Reshaping a nanobody's interface with a Bacillaceae polyketide cyclase family protein

We started from a nanobody of 112 residues, modelled against a Bacillaceae protein of the polyketide cyclase / dehydrase and lipid transport family, possibly a single domain of it. All structures and outcomes here were computed, and none was checked by experiment.

The target: MANLVEEINVSQPVDKVFAFLANPENRVVMYVNVVEVVKLTAGDTTVGSKFREIRQLTNRKVGSVLEITELEQEKRVGMLSDSNGIKVLYRYFCKETAQGTNIRFEGTVITDSLRTKLMRPVLVKMLKNEDADHLLNVKKELEK

The starting nanobody: EVQLVESGGGLVQAGGSLRLSCVASGIDFDNYDIAWYRQPPGNERDWVATILYGRPFVADSVKGRFTVSRDNAKNTLYLQMNSLEPEDTATYYCWDFWNDIWGQGTLVTVSS

Residues were numbered sequentially along each chain, without an antibody numbering scheme. The nanobody lay against a helical stretch of the target, with its framework residues Y37, W47 and D60 meeting target L118, P121, V122 and K125. Its CDR2 covered target V122 and M126 and reached across to L57 and V62. CDR3 rested on target R115, L118, M119, N84 and I86, while in CDR1, D33 formed a salt bridge with target R60. Each design was built on the best one so far, the current lead, and compared with it.

1. We began with D30Y in CDR1, where the aspartate only grazed target R60. When this substitution was introduced, predicted binding held steady, and the starting design remained the lead. The tyrosine rested against target N59, but that contact at the rim apparently added little.

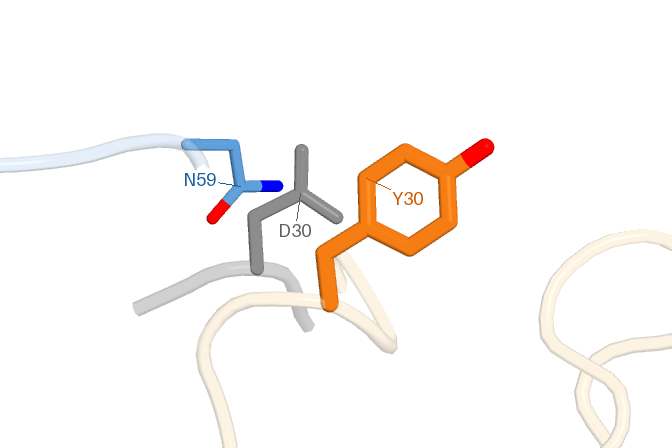
D30Y beside target N59, with the old side chain in gray, the new one in orange and target residues in blue. The close-ups each come from a single predicted structure, whose polar contacts are dashed; the description keeps to bonds found in a majority of the models.

2. Next we examined W98F in CDR3, where the tryptophan lay against target N84 and I86. Modelled binding was essentially unaffected, and the substitution was not kept. The smaller ring retained N84 and let go of I86, suggesting that this contact mattered little at that stage.

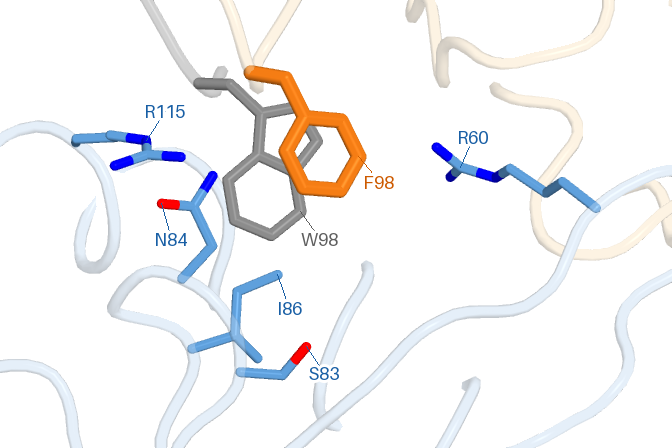
W98F with target R60, S83, N84, I86 and R115.

3. Then came G54D, at a CDR2 glycine that just brushed target T58. Predicted binding improved, and this design became the current lead. The aspartate packed against target L57 and formed a salt bridge with R60, while binder L52 gained contact with target M119. A side chain here probably helped by engaging a target loop that glycine had left almost untouched.

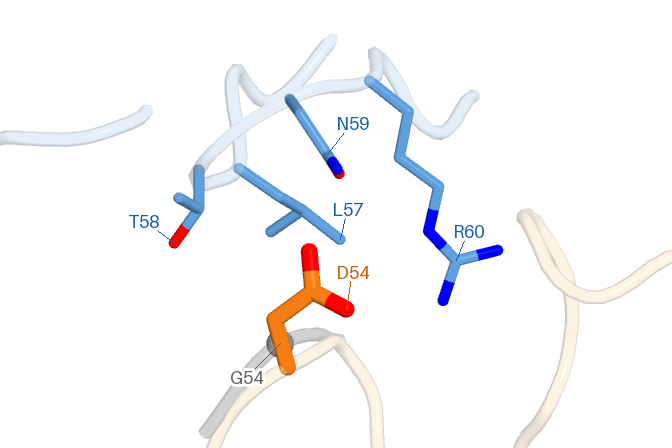
G54D with target L57, T58, N59 and R60.

4. L52D/Y53R/V58L changed three CDR2 residues together. L52 had sat on target M119, V122 and M126. Y53 had touched target L57, V62, I86 and M126 and hydrogen-bonded to S83, while V58 hardly reached target K125. Once these substitutions were in the sequence, expected affinity was far lower, and we kept the lead. The variant could not be placed on the target with confidence. Putting charges against a largely hydrophobic surface was a plausible cause, although no single substitution could be blamed.

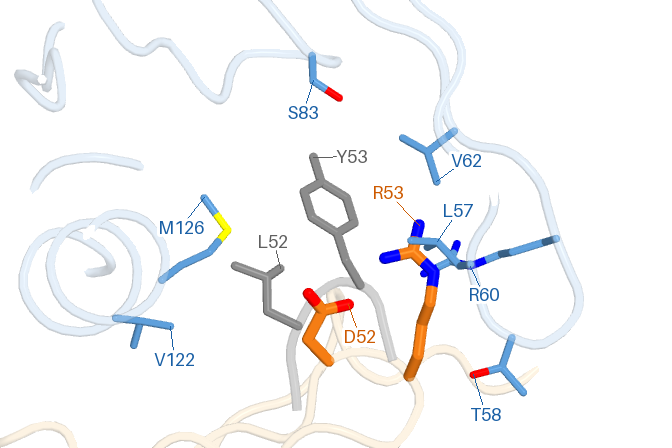
Y53R and L52D, laid onto the earlier design's pose, with target L57, T58, R60, V62, S83, V122 and M126.

5. W95M replaced a CDR3 tryptophan that rested on target R115, L118 and M119. In predicted binding, this variant was impaired, so it was dropped. Methionine made only glancing contact with L118, although binder W98 picked up target R115. A slim, flexible chain seemed unable to cover the helix as the broad ring had.

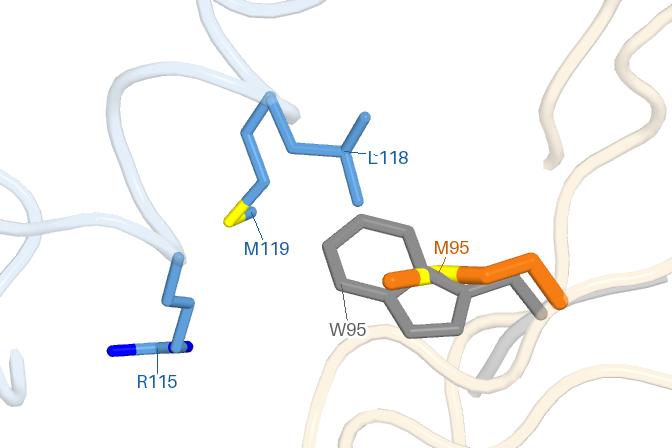
W95M with target R115, L118 and M119.

6. Y53V acted on the tyrosine that spanned target L57, V62, I86 and M126 and hydrogen-bonded to S83. The variant was predicted to bind less tightly than the current lead, which stayed in place. Valine found no lasting contact, and the nanobody shifted. Binder W98 moved onto target L57 and V62, and binder L52 lost target M119 and V122. A large side chain at 53 apparently helped to hold the pose.

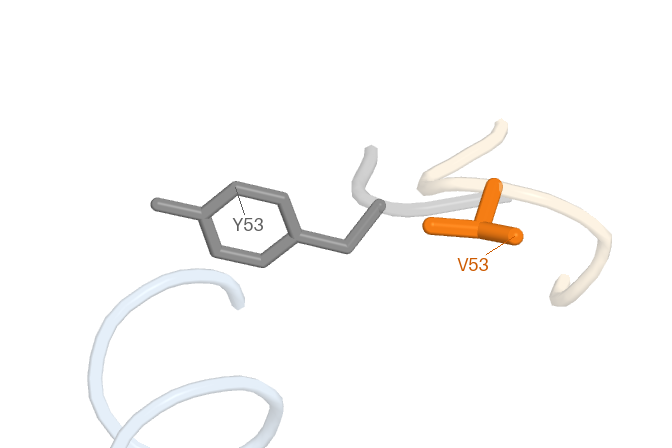
Y53V, with the old binder laid onto the variant's pose and no target residue near enough to draw.

7. With T50I we turned to a CDR2 threonine lying against target V122. When isoleucine was introduced, modelled binding declined, and we stayed with threonine. The new side chain touched the same valine, so the contacts did not explain the loss.

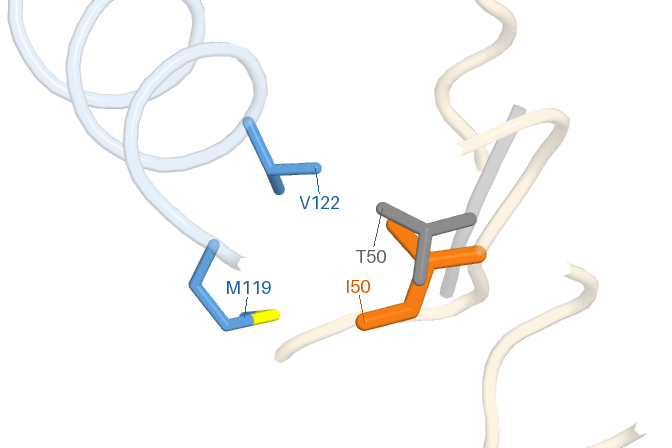
T50I with target M119 and V122.

8. We then examined V58T, at the CDR2 valine that skimmed target K125. Predicted binding was about the same, and the lead did not change. The backbone of the new threonine made a hydrogen bond to K125, evidently with little net benefit.

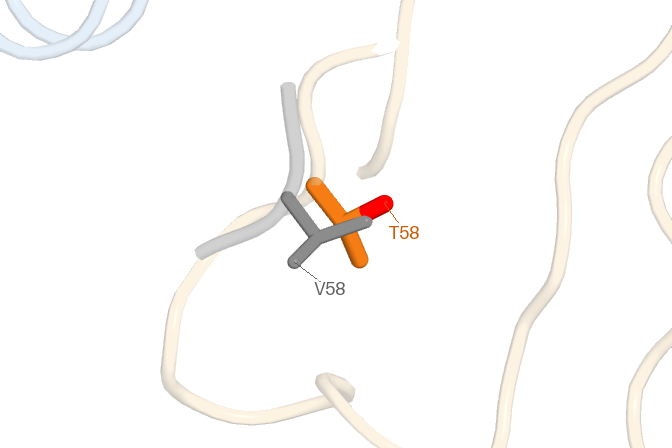
V58T, with no target residue near enough to draw.

9. L52F changed the leucine seated on target M119, V122 and M126. Computed binding improved, and this design took over as the current lead. Phenylalanine kept those partners and also reached target I86 and L123, while binder W98 gained target R115. The larger nonpolar ring probably filled this hydrophobic hollow more completely.

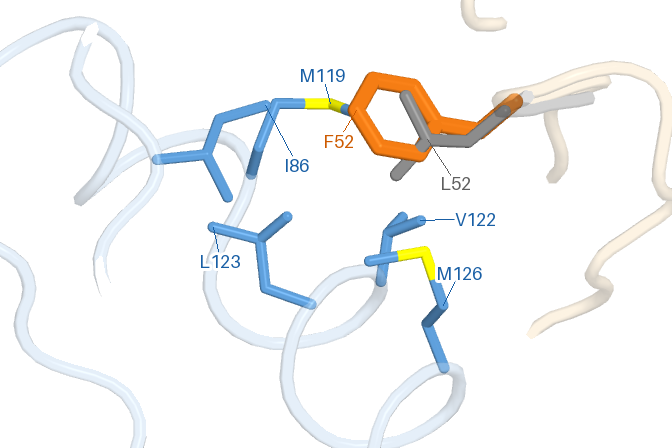
L52F with target I86, M119, V122, L123 and M126.

10. Y53W followed, at a tyrosine that now touched target L57 and V62 and hydrogen-bonded to S83. With tryptophan in the sequence, expected affinity was higher, and we carried it forward. The hydrogen bond disappeared, but the ring packed against target R55, L57, V62, S83, I86 and M126. Broader packing seemed to be worth more than the tyrosine hydroxyl.

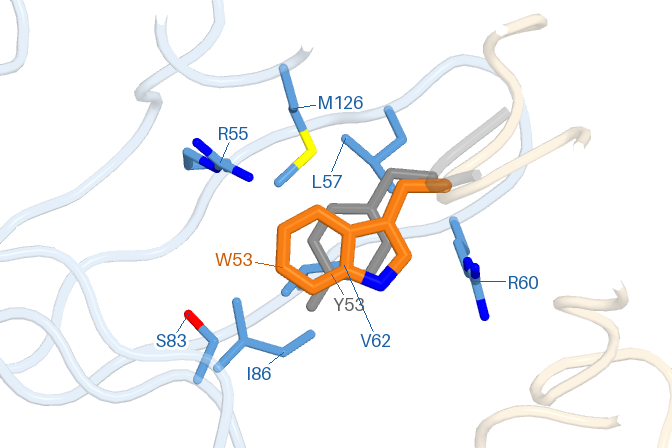
Y53W with target R55, L57, R60, V62, S83, I86 and M126.

11. N31Q/Y32A altered two CDR1 residues that each made only faint contact with target R60. In predicted binding, the variant was improved, and it became the current lead. Q31 packed against R60 and hydrogen-bonded to it through its own backbone, while A32 remained marginal. Closer engagement of the arginine may have helped, but so may removal of the bulky tyrosine, since neither substitution was tried alone.

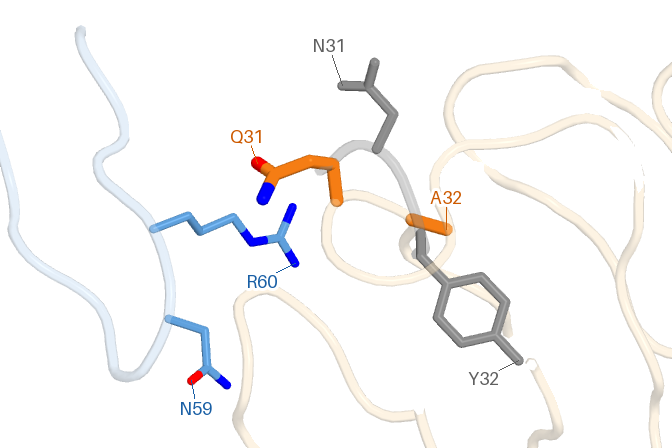
N31Q/Y32A with target N59 and R60.

12. V58I returned to the valine at the fringe of target K125. This variant was predicted to bind about as tightly as the current lead and was not adopted. Isoleucine also scarcely met the lysine. Together with the threonine result, this suggested a peripheral position tolerant of modest changes.

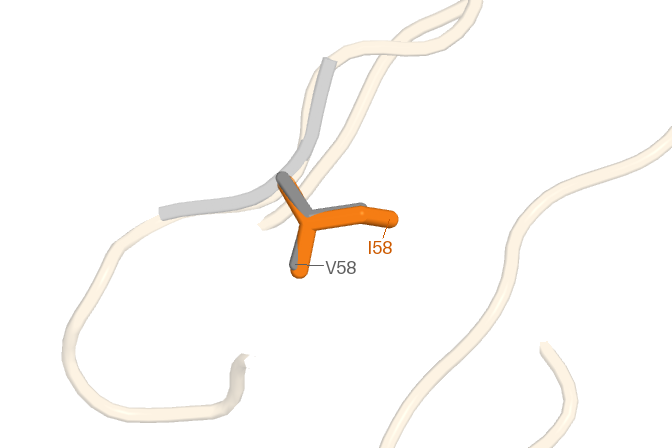
V58I, with no target residue near enough to draw.

13. W53F/D54E/F57Y revised CDR2. W53 had covered target L57, V62, S83, I86 and M126. D54 had hydrogen-bonded to the backbone of target T58 and N59 and paired with R60, and F57 had lain on target V122, K125 and M126. When the three substitutions were introduced, predicted binding improved, giving us a new lead. F53 packed against target L57, R60, V62 and I86. E54 kept the backbone hydrogen bonds and touched target L57 but gave up the salt bridge, and Y57 retained its predecessor's partners. Elsewhere, binder Q31 gained a hydrogen bond to the backbone of target N59, and the backbone of binder W98 gained one to target R115. The salt bridge from binder R55 to target E130 was lost. The overall fit may have been better, but the credit could not be divided among the substitutions.

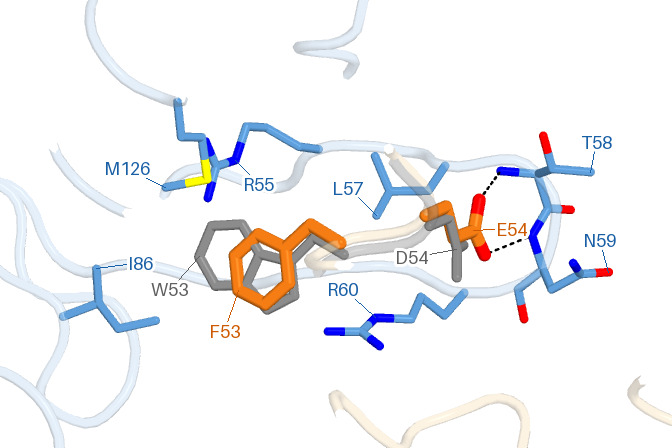
W53F and D54E with target R55, L57, T58, N59, R60, I86 and M126.

14. We examined F52Y, adding a hydroxyl to the ring nestled among target I86, M119, V122, L123 and M126. Modelled binding was greatly diminished, and we kept phenylalanine. Both Y52 and binder F53 lost target I86, binder Y57 lost target V122, and the W98 hydrogen bond to target R115 vanished. The salt bridge to target E130 returned, among other gains, without rescuing the design. The hydrophobic hollow probably had neither room nor a suitable partner for the hydroxyl.

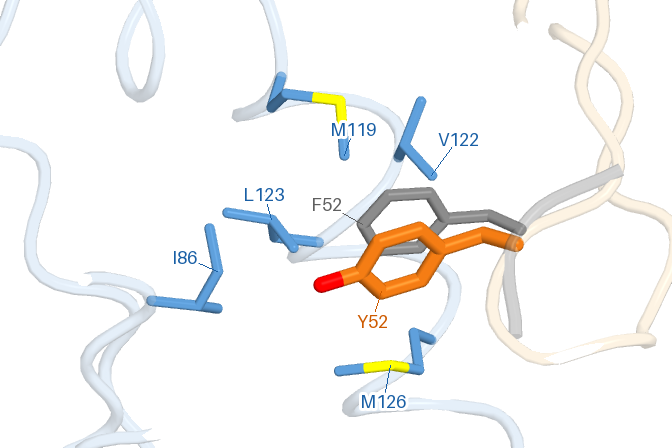
F52Y with target I86, M119, V122, L123 and M126.

15. D33N/F97W/W98F combined changes in CDR1 and CDR3. D33 had formed the salt bridge with target R60, and F97 had packed against target I86, R115, T116 and M119. W98 had touched target N84, I86 and R115, with a backbone hydrogen bond to the last. Predicted binding deteriorated sharply, and the lead stood. N33 only brushed R60, W97 retained just M119, and F98 hardly met N84. Binder Q31 also traded its earlier hydrogen bonds for a different one to R60. Losing the charge pair and much of the CDR3 packing probably hurt. W98F alone had been neutral, but in an earlier lead, so its share remained uncertain.

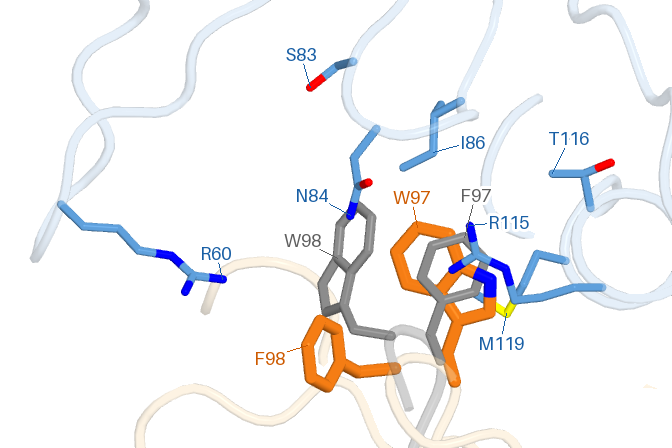
F97W and W98F with target R60, S83, N84, I86, R115, T116 and M119.

The best overall was design 13, which differed from the start by N31Q/Y32A/L52F/Y53F/G54E/F57Y. It was predicted to bind far better than the starting nanobody, with a confidently modelled interface.

Its sequence: EVQLVESGGGLVQAGGSLRLSCVASGIDFDQADIAWYRQPPGNERDWVATIFFERPYVADSVKGRFTVSRDNAKNTLYLQMNSLEPEDTATYYCWDFWNDIWGQGTLVTVSS

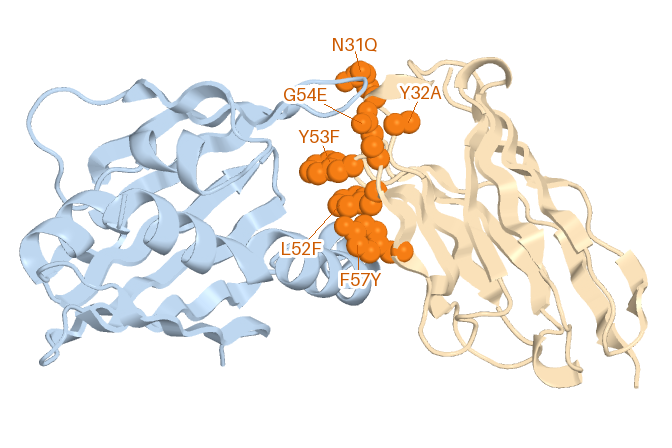
The final complex, with the target in pale blue, the binder in pale orange and the side chains that differ from the start as orange spheres.

So what did this target want? The predictions favored an aromatic core in the binder: phenylalanine at 52 among target I86, M119, V122, L123 and M126, an aromatic ring at 53 against target L57 and V62, and tryptophan at 95 over the helix. Around that core, the preferred designs placed an acidic residue at 54 against the target loop from L57 to R60, with binder Q31 and D33 engaging R60. They retained binder T50, F97, W98 and an aromatic at 57, along with the framework contacts from Y37, W47 and D60, which were never varied. Binder positions 30 and 58 offered little with the residues tried. The predictions argued against a hydroxyl on the ring at 52, a small side chain at 53, methionine at 95 and isoleucine at 50. On the less direct evidence of combined substitutions, they also discouraged charges at 52 and 53, and neutralizing D33 while swapping the CDR3 rings.